The target is a DUF1433 domain-containing protein from Staphylococcus aureus: MIILILILGGIFLKMKYDEKKYYDEQKERITIYMKYNVKGYKNISFANFKENPMDGYSISGYINNDKKLSFTAGIRSVDDFQFDTDISYTDELGRKFNKNPKSVSEIKKEQNTSNK

The starting binder is an antibody Fv: VH: EVQLQESGPSLVKPSQTLSLTCSVTGDSITRYSWSWIRKFPGNKLEYMGYIDKYGDTDYHPSLKSRISITRDTSKNQYYLQLNSVTTEDTATYYCASLSKNVWGAGTTVTVSS VL: DIVLTQSPATLSVTPGDSVSLSCRASQSIQNKLHWYQQKSHESPRLLIKYARVPLSGIPSRFSGSGSGTDFTLSINSVETEDFGMYFCQQSDDWTYTFGGGTKLEIK

Co-folded model of the target and the binder:
Amino acid sequence: MIILILILGGIFLKMKYDEKKYYDEQKERITIYMKYNVKGYKNISFANFKENPMDGYSISGYINNDKKLSFTAGIRSVDDFQFDTDISYTDELGRKFNKNPKSVSEIKKEQNTSNK
Amino acid sequence: EVQLQESGPSLVKPSQTLSLTCSVTGDSITRYSWSWIRKFPGNKLEYMGYIDKYGDTDYHPSLKSRISITRDTSKNQYYLQLNSVTTEDTATYYCASLSKNVWGAGTTVTVSS
Amino acid sequence: DIVLTQSPATLSVTPGDSVSLSCRASQSIQNKLHWYQQKSHESPRLLIKYARVPLSGIPSRFSGSGSGTDFTLSINSVETEDFGMYFCQQSDDWTYTFGGGTKLEIK
């Protein structure tokens, strides 16, 4: 009984660690996206992380300590469950986007090529 | 392989509560979101709502006052309750995981005196 | 609610014909439009997700196109097994609205 409870407790803690690591990775990807695609980017704050019953997850937040600059990022199966470019936003945030925003995959590819 | 099976009454009287069960095999219901969808006579589909892997629910606004989706993780089942039914609630009811693209076979419920 | 309008309501074709099924959204839903097939006495089957991405195992004769408000499901050289109902569905908001359907039937 006690040994089984400890084993189940250890499995639960490992799952929580992996979930947090996954969420932190997606937040980092959203941060990269905002930094490279949004004029006047200063900082980012994250609010909600939700499962989407159709596919994957969404992460909401806002930039520059201004909730009028809000977004919702989609993390989809077609992007191998890694945030890439699926984002919606307020009109005010939309006006700050570059005309041809790059996906996280494109940004990372350019960074790797530049370092070579 | 994940499989779903709807069960419940095929006939319900107007003003009563329609109660359906979806039995899930092949995986735990705590891993995905689970939906209820119905198909009316005339082949129109309506998304009714879902329960997520944490047990939180969202419902279609037109049904929000009379729908409830719940689950029992120990039985690996989730449920639909639709209160105050009318003949307009006559439909085939499906349980589904949209993310896994897995649907039950559907159960036809007739609302009639 | 986001309304999806499918047209035509019925397509009558001969096997071998190529067809296009239309779905129009009442507001932009980006690429968040999915296509289902439902044959008689079967449950719906997802064919295309995110407007253009076929699921594994879907015949290559099925393809999707469009973005924003106008979406198309194309079937190149219809086969007898393709007859049935086709529905579009949006996932841009949590209401997950379905279109009214297009019936593909033999001429």
């Amino acid at each position: 009984m006690i040994i089984l409870i400890l084993i189940l407790g250890g499995i639960f803690l490992k799952m929580k660690y992996d979930e947090k690591k996954y969420y932190d990775e997606q937040k980092e990807r959203i941060t990269i996206y905002m930094k490279y695609n949004v004029k006047g980017y200063k900082n980012i704050s994250f609010a909600n992380f939700k499962e989407n019953p159709m596919d994957g997850y969404s992460i909401s937040g806002y930039i520059n300590n201004d909730k009028k600059l809000s977004f919702t990022a989609g993390i989809r199966s077609v992007d191998d469950f890694q945030f890439d470019t699926d984002i919606s936003y307020t009109d005010e945030l939309g006006r700050k986007f570059n005309k041809n925003p790059k996906s996280v995959s494109e940004i990372k590819k350019e960074q790797n090529t530049s370092n070579k | 392989e994940v499989q779903l099976q709807e069960s419940g009454p095929s006939l319900v009287k107007p003003s009563q509560t329609l109660s359906l069960t979806c039995s899930v095999t092949g995986d735990s219901i705590t891993r995905y979101s689970w939906s209820w969808i119905r198909k009316f006579p005339g082949n129109k589909l309506e998304y009714m709502g879902y329960i997520d892997k944490y047990g939180d629910t969202d419902y279609h606004p037109s049904l929000k006052s009379r729908i409830s989706i719940t689950r029992d993780t120990s039985k690996n089942q989730y449920y639909l309750q639709l209160n105050s039914v009318t003949t307009e609630d006559t439909a085939t009811y499906y349980c589904a995981s949209l993310s896994k693209n897995v649907w039950g076979a559907g159960t036809t419920v007739t609302v009639s005196s | 609610d986001i309304v999806l309008t499918q047209s035509p309501a019925t397509l009558s074709v001969t096997p071998g014909d190529s067809v296009s099924l239309s779905c129009r959204a009442s507001q932009s839903i980006q690429n968040k439009l999915h296509w289902y097939q439902q044959k008689s006495h079967e449950s719906p089957r997802l064919l295309i997700k995110y407007a253009r991405v076929p699921l594994s195992g879907i015949p290559s004769r099925f393809s999707g196109s469009g973005s924003g408000t106008d979406f198309t499901l194309s079937i190149n050289s219809v086969e007898t097994e393709d007859f049935g109902m086709y529905f579009c569905q949006q996932s841009d908001d949590w209401t997950y609205t379905f279109g009214g359907g297009t019936k593909l039937e033999i001429k």

The site spans target K50 to S58, including a nonpolar patch at P53 and M54, along with T72 to V78 and T85 to D91. Numbering is sequential along each chain, and residues not marked heavy-chain or light-chain belong to the target. All structures and outcomes here are computed predictions, not measurements.

Trial 1. Heavy-chain Y50 rests on target P53, and heavy-chain S99 hydrogen-bonds to it, backbone to backbone. What do the heavy-chain replacements Y50I and S99I do?

Result: The pair scores far below the start. No reliable binding arrangement emerges, so the cause is unclear.

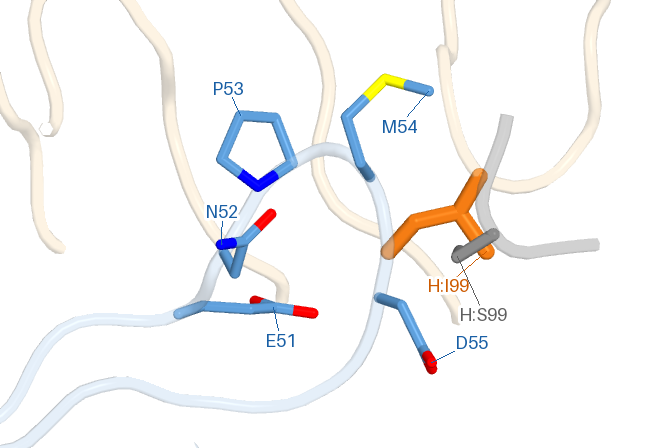
Heavy-chain S99I near target P53 and M54, with the old side chain gray, the new one orange and target residues blue. Dashes in these pictures mark polar contacts in a single prediction; the description keeps to bonds found in a majority of the models.

Trial 2. Light-chain Y50 hydrogen-bonds to target D55 and lies against D55, R76 and V78. How does light-chain Y50R fare?

Result: Predicted affinity decreases, and the antibody's placement is uncertain. In this setting, arginine may bring too much positive charge near R76.

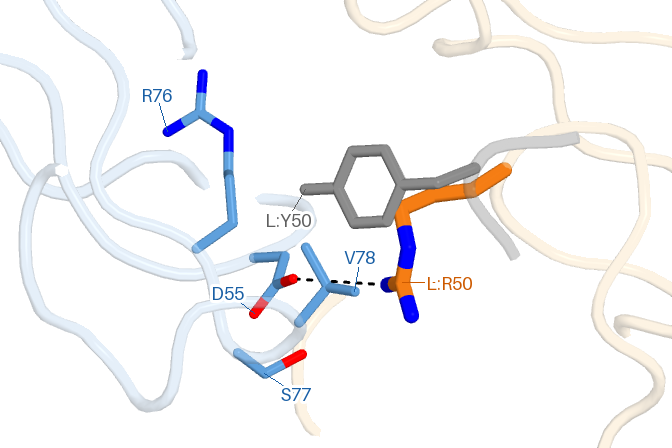
Light-chain Y50R near target D55, R76 and V78.

Trial 3. Light-chain Y96 hydrogen-bonds to target N52 and touches P53 and M54. What if light-chain Y96W accompanies light-chain Y50T, which replaces the ring beside D55?

Result: The pair is expected to hurt. The modelled complex is too uncertain to show which tyrosine is missed.

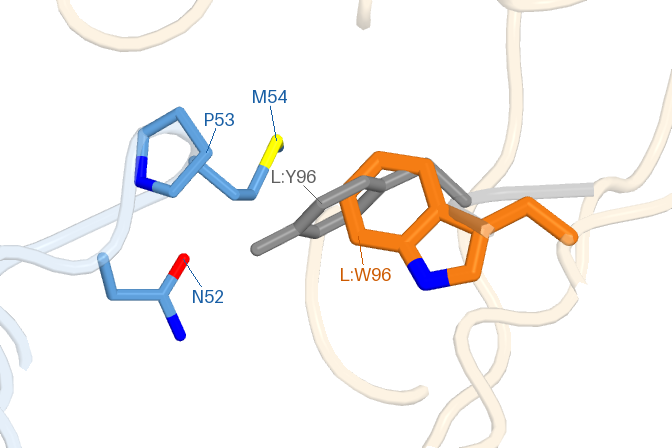
Light-chain Y96W, overlaid on the earlier pose, with target N52, P53 and M54.

Trial 4. Light-chain Q30 grazes target D86, I87 and S88, while light-chain D92 has no steady partner. What follows from light-chain Q30F and D92M?

Result: Predicted affinity increases greatly, and both replacements are kept. The antibody shifts, the methionine's backbone hydrogen-bonds to R76, and the phenylalanine brushes T85. Heavy-chain K53 gains a salt bridge with E51. Nonpolar side chains may suit this edge, though neither is tested alone.

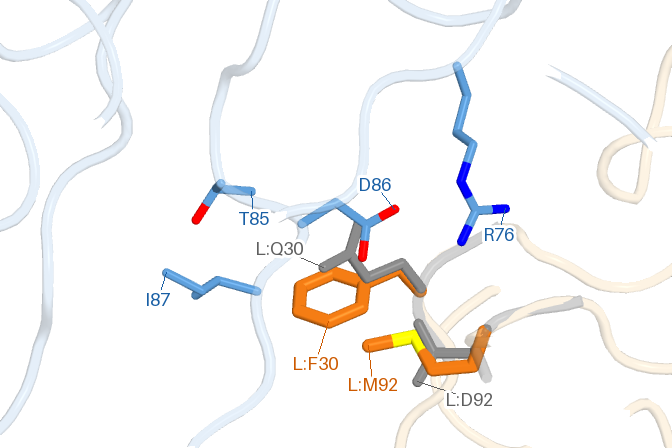
Light-chain Q30F and D92M near target R76 and T85, with the old binder overlaid on the new pose.

Trial 5. What happens when light-chain F30Y and M92D alter those same positions, beside target T85 and R76?

Result: The variant scores far below the best design so far. The antibody moves again: the aspartate hydrogen-bonds to S88 instead of R76, and the E51 salt bridge disappears. Restoring a negative charge near D86 may contribute.

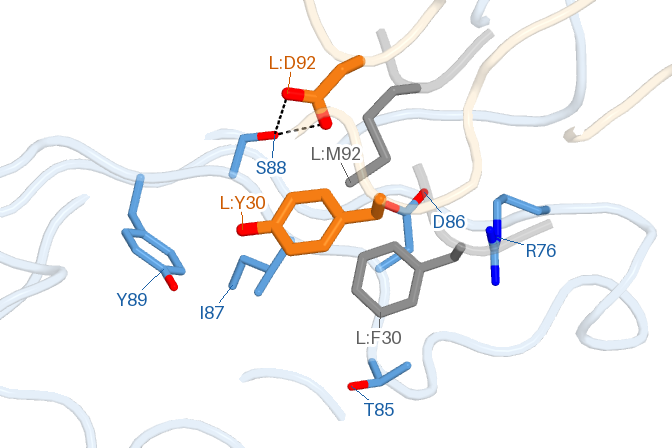
Light-chain F30Y and M92D near target R76, D86 and S88.

Trial 6. Light-chain N31 only skims target V78. Does light-chain N31T make a difference?

Result: It is expected to help and is carried forward. Threonine merely grazes D86, so the benefit is probably indirect: light-chain F30 now meets S88, and heavy-chain Y54 hydrogen-bonds to E19.

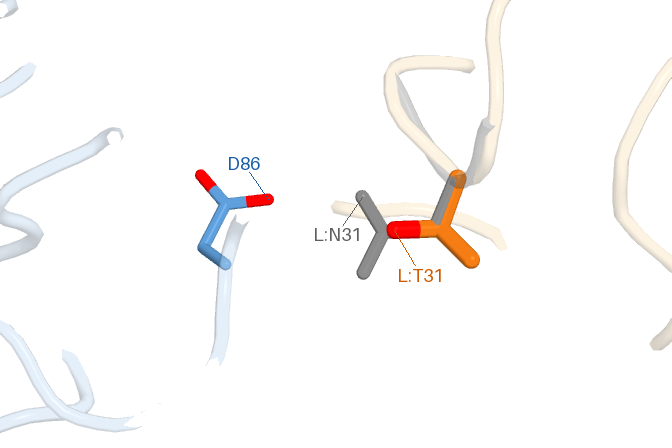
Light-chain N31T near target D86, with the old binder overlaid on the new pose.

Trial 7. Light-chain Y50 still contacts target D55, R76 and V78, while light-chain T95 touches nothing consistently. How do light-chain Y50R and T95I fare together?

Result: Predicted affinity decreases sharply, with no dependable model of the complex. Arginine is the likelier cause, having already scored poorly alone.

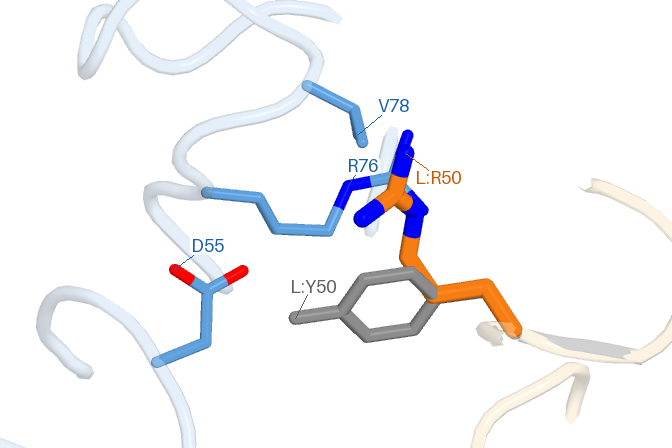
Light-chain Y50R, overlaid on the earlier pose, with target D55, R76 and V78.

Trial 8. Heavy-chain L98 presses against target M54, which light-chain S91 just reaches. What about heavy-chain L98V with light-chain S91L?

Result: The pair is expected to hurt badly. Both new side chains contact M54, but light-chain Y50 loses its hydrogen bond to D55. The fit around M54 may matter more than added hydrophobicity.

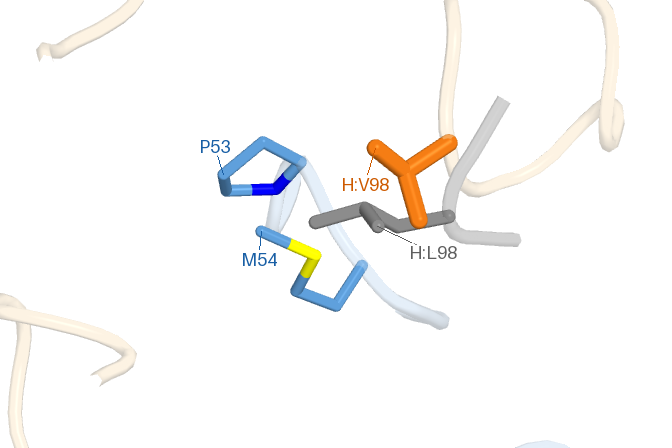
Heavy-chain L98V beside target P53 and M54.

Trial 9. Light-chain H34 also borders target M54. What if heavy-chain L98V is paired with light-chain H34R?

Result: This scores far below the best design so far. Both positions still touch M54, so the contacts give no clear explanation. The shorter valine or a charge beside methionine could be responsible.

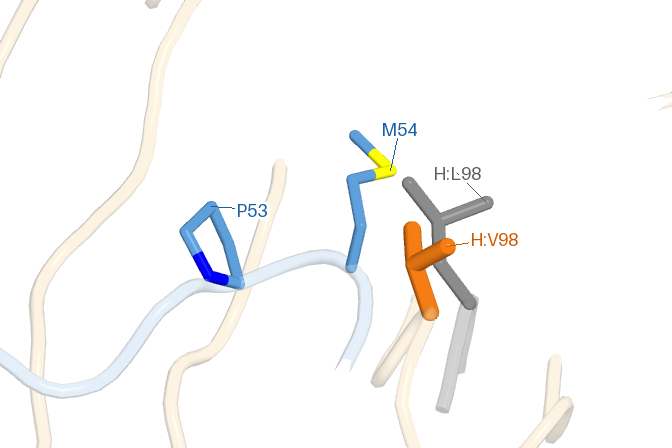
Heavy-chain L98V with target P53 and M54.

Trial 10. Light-chain K32 forms a salt bridge with target D86, and light-chain K49, in the framework, brushes M54, D55 and S77. What do light-chain K32L and K49R do?

Result: Predicted affinity decreases steeply, and the antibody finds no convincing position. Leucine's inability to pair with nearby charges may contribute.

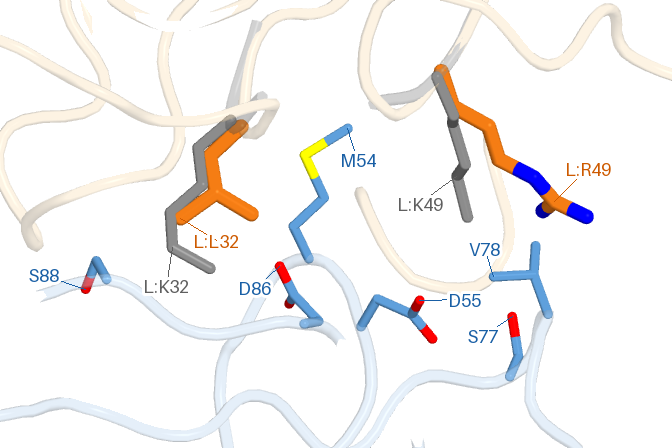
Light-chain K32L and K49R, overlaid on the earlier pose, with target D55, S77 and D86.

Trial 11. Light-chain K32D reverses the charge facing target D86, and light-chain Y50R replaces the ring against D55, R76 and V78. How does the combination fare?

Result: It scores above the best design so far, and both replacements stay. In a shifted pose, the aspartate forms a salt bridge with R76, despite lying near the like-charged D86, and the arginine rests on V78. Light-chain Q27 and S28 gain hydrogen bonds to S88. The aspartate plausibly offsets arginine's charge, which would explain why arginine scores poorly without it.

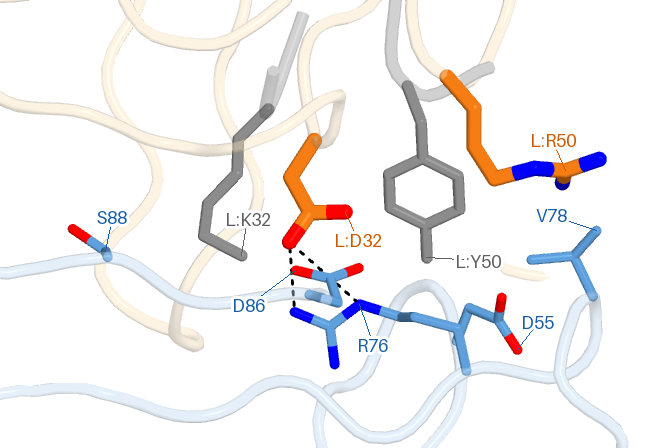
Light-chain K32D and Y50R near target R76, V78 and D86.

Trial 12. Heavy-chain S99 now touches target M54, while light-chain S28 contacts Y89 and bonds through its backbone to S88. What comes of heavy-chain S99K with light-chain S28T?

Result: Predicted affinity decreases greatly. Lysine gains a salt bridge with E51, but threonine loses the S88 bond and light-chain W94 leaves P53. Those losses may outweigh the gain.

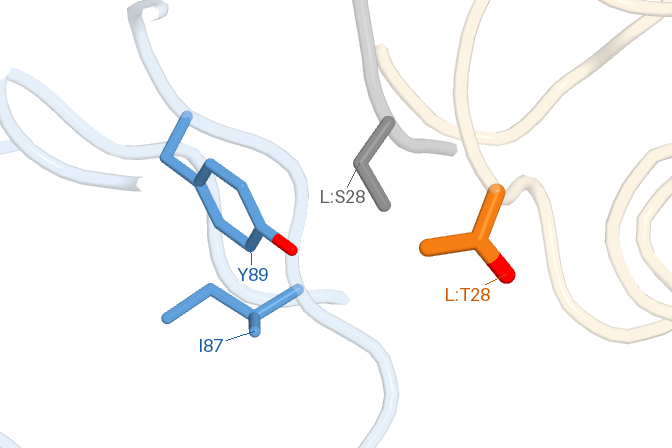
Light-chain S28T beside target I87 and Y89.

Trial 13. Light-chain W94 lies against target K50 and P53. What does light-chain W94Y change?

Result: It is expected to hurt. Tyrosine makes no lasting target contact, suggesting that the larger ring is needed to span this surface.

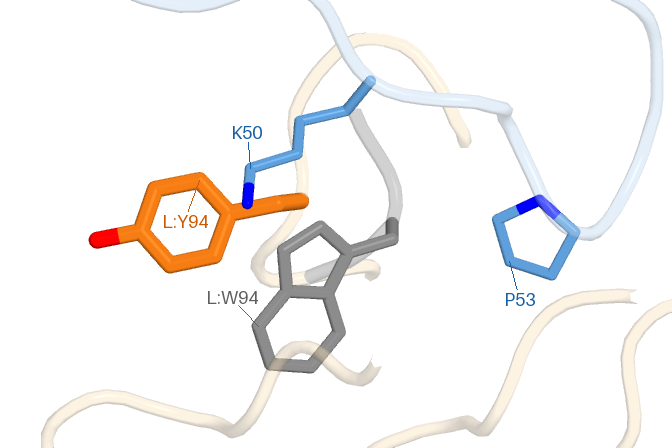
Light-chain W94Y near target K50 and P53.

Trial 14. How do heavy-chain S99R and light-chain S28K fare, replacing the serines at target M54 and at S88 and Y89?

Result: They score far below the best design so far. Lysine preserves the S88 and Y89 contacts, but arginine only grazes P53 and M54, and light-chain W94 again leaves P53. A long positive side chain at heavy-chain 99 may disturb this patch.

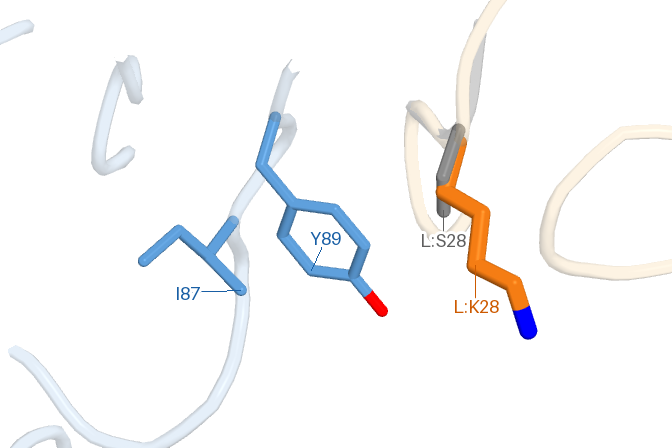
Light-chain S28K beside target I87 and Y89.

Trial 15. Light-chain M92 nestles among target T72, A73 and D86 to S88, while light-chain Y96 hydrogen-bonds to N52 and the M54 backbone. What do light-chain M92Y and Y96L bring?

Result: They are expected to hurt considerably. The new tyrosine bonds to the T72 backbone but packs less widely, and leucine touches P53 without forming hydrogen bonds. Either loss could matter.

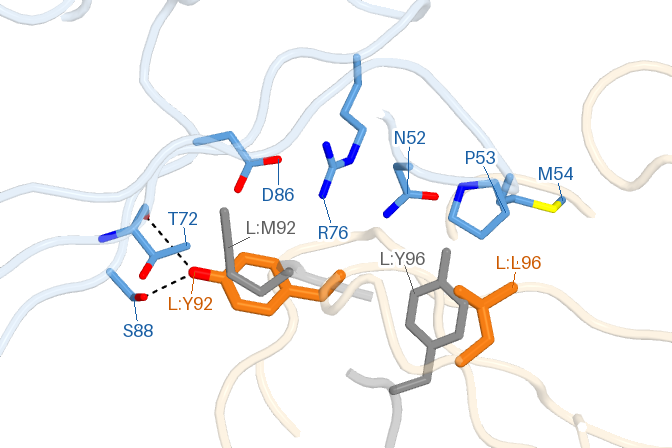
Light-chain M92Y and Y96L near target N52, P53, T72 and S88.

Trial 16. Heavy-chain Y50 sits on target P53, and light-chain I29 skims I87 and S88. What is the effect of heavy-chain Y50F with light-chain I29V?

Result: Predicted affinity decreases. The ring still meets P53 and valine still grazes S88, leaving the drop unexplained.

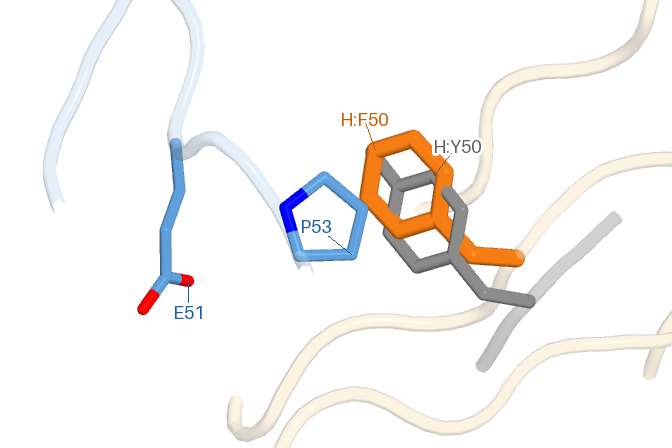
Heavy-chain Y50F beside target E51 and P53.

Trial 17. What if light-chain M92Q and W94L replace the methionine among target T72, A73 and I87 and the tryptophan on K50 and P53?

Result: The variant scores below the best design so far. Glutamine adds hydrogen bonds to D86 and the T72 backbone but gives up A73 and I87, while leucine loses P53. The new bonds apparently do not repay the lost nonpolar contact.

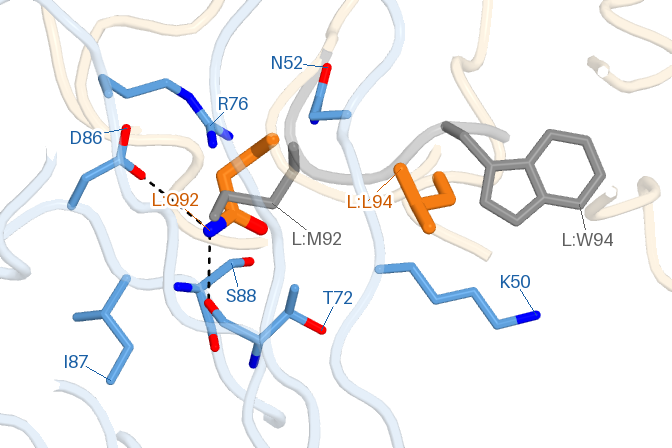
Light-chain M92Q and W94L near target K50, T72 and D86.

Trial 18. Heavy-chain D52 sits near target E51, also negative, and light-chain T95 has no steady partner. What do heavy-chain D52N and light-chain T95I do?

Result: Predicted affinity increases, and both are kept. The asparagine and heavy-chain Y50 now hydrogen-bond to E51, while isoleucine makes no stable contact. Relief of charge repulsion is the likely reason, though the replacements are not separated.

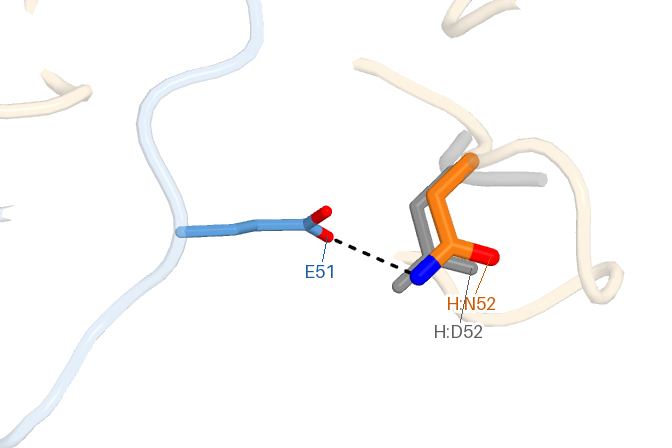
Heavy-chain D52N beside target E51.

The overall best design scores far above the start and carries heavy-chain D52N with light-chain Q30F, N31T, K32D, Y50R, D92M and T95I: VH: EVQLQESGPSLVKPSQTLSLTCSVTGDSITRYSWSWIRKFPGNKLEYMGYINKYGDTDYHPSLKSRISITRDTSKNQYYLQLNSVTTEDTATYYCASLSKNVWGAGTTVTVSS VL: DIVLTQSPATLSVTPGDSVSLSCRASQSIFTDLHWYQQKSHESPRLLIKRARVPLSGIPSRFSGSGSGTDFTLSINSVETEDFGMYFCQQSMDWIYTFGGGTKLEIK

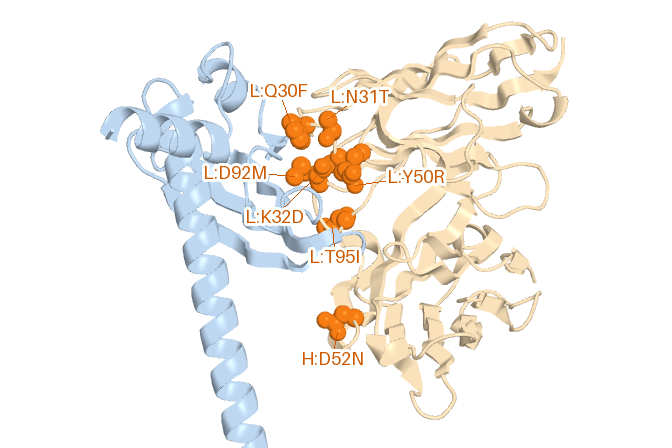
The final complex, with the target pale blue, the binder pale orange and side chains changed from the start as orange spheres.

Against this target, the predictions favor surrounding P53 with the aromatic rings of heavy-chain Y50 and light-chain W94 and Y96, and flanking M54 with heavy-chain L98 and light-chain H34. They favor a neutral hydrogen-bonding residue at heavy-chain 52 for E51, a flexible nonpolar one at light-chain 92 for T72, A73 and I87, and phenylalanine at light-chain 30 beside T85. Near R76, arginine at light-chain 50 is favored only alongside aspartate at light-chain 32.

The predictions argue against shrinking light-chain W94. On the weaker evidence of paired replacements, they also discourage shortening heavy-chain L98, crowding M54 with long positive side chains, and enlarging the serines at heavy-chain 99 and light-chain 28 and 91.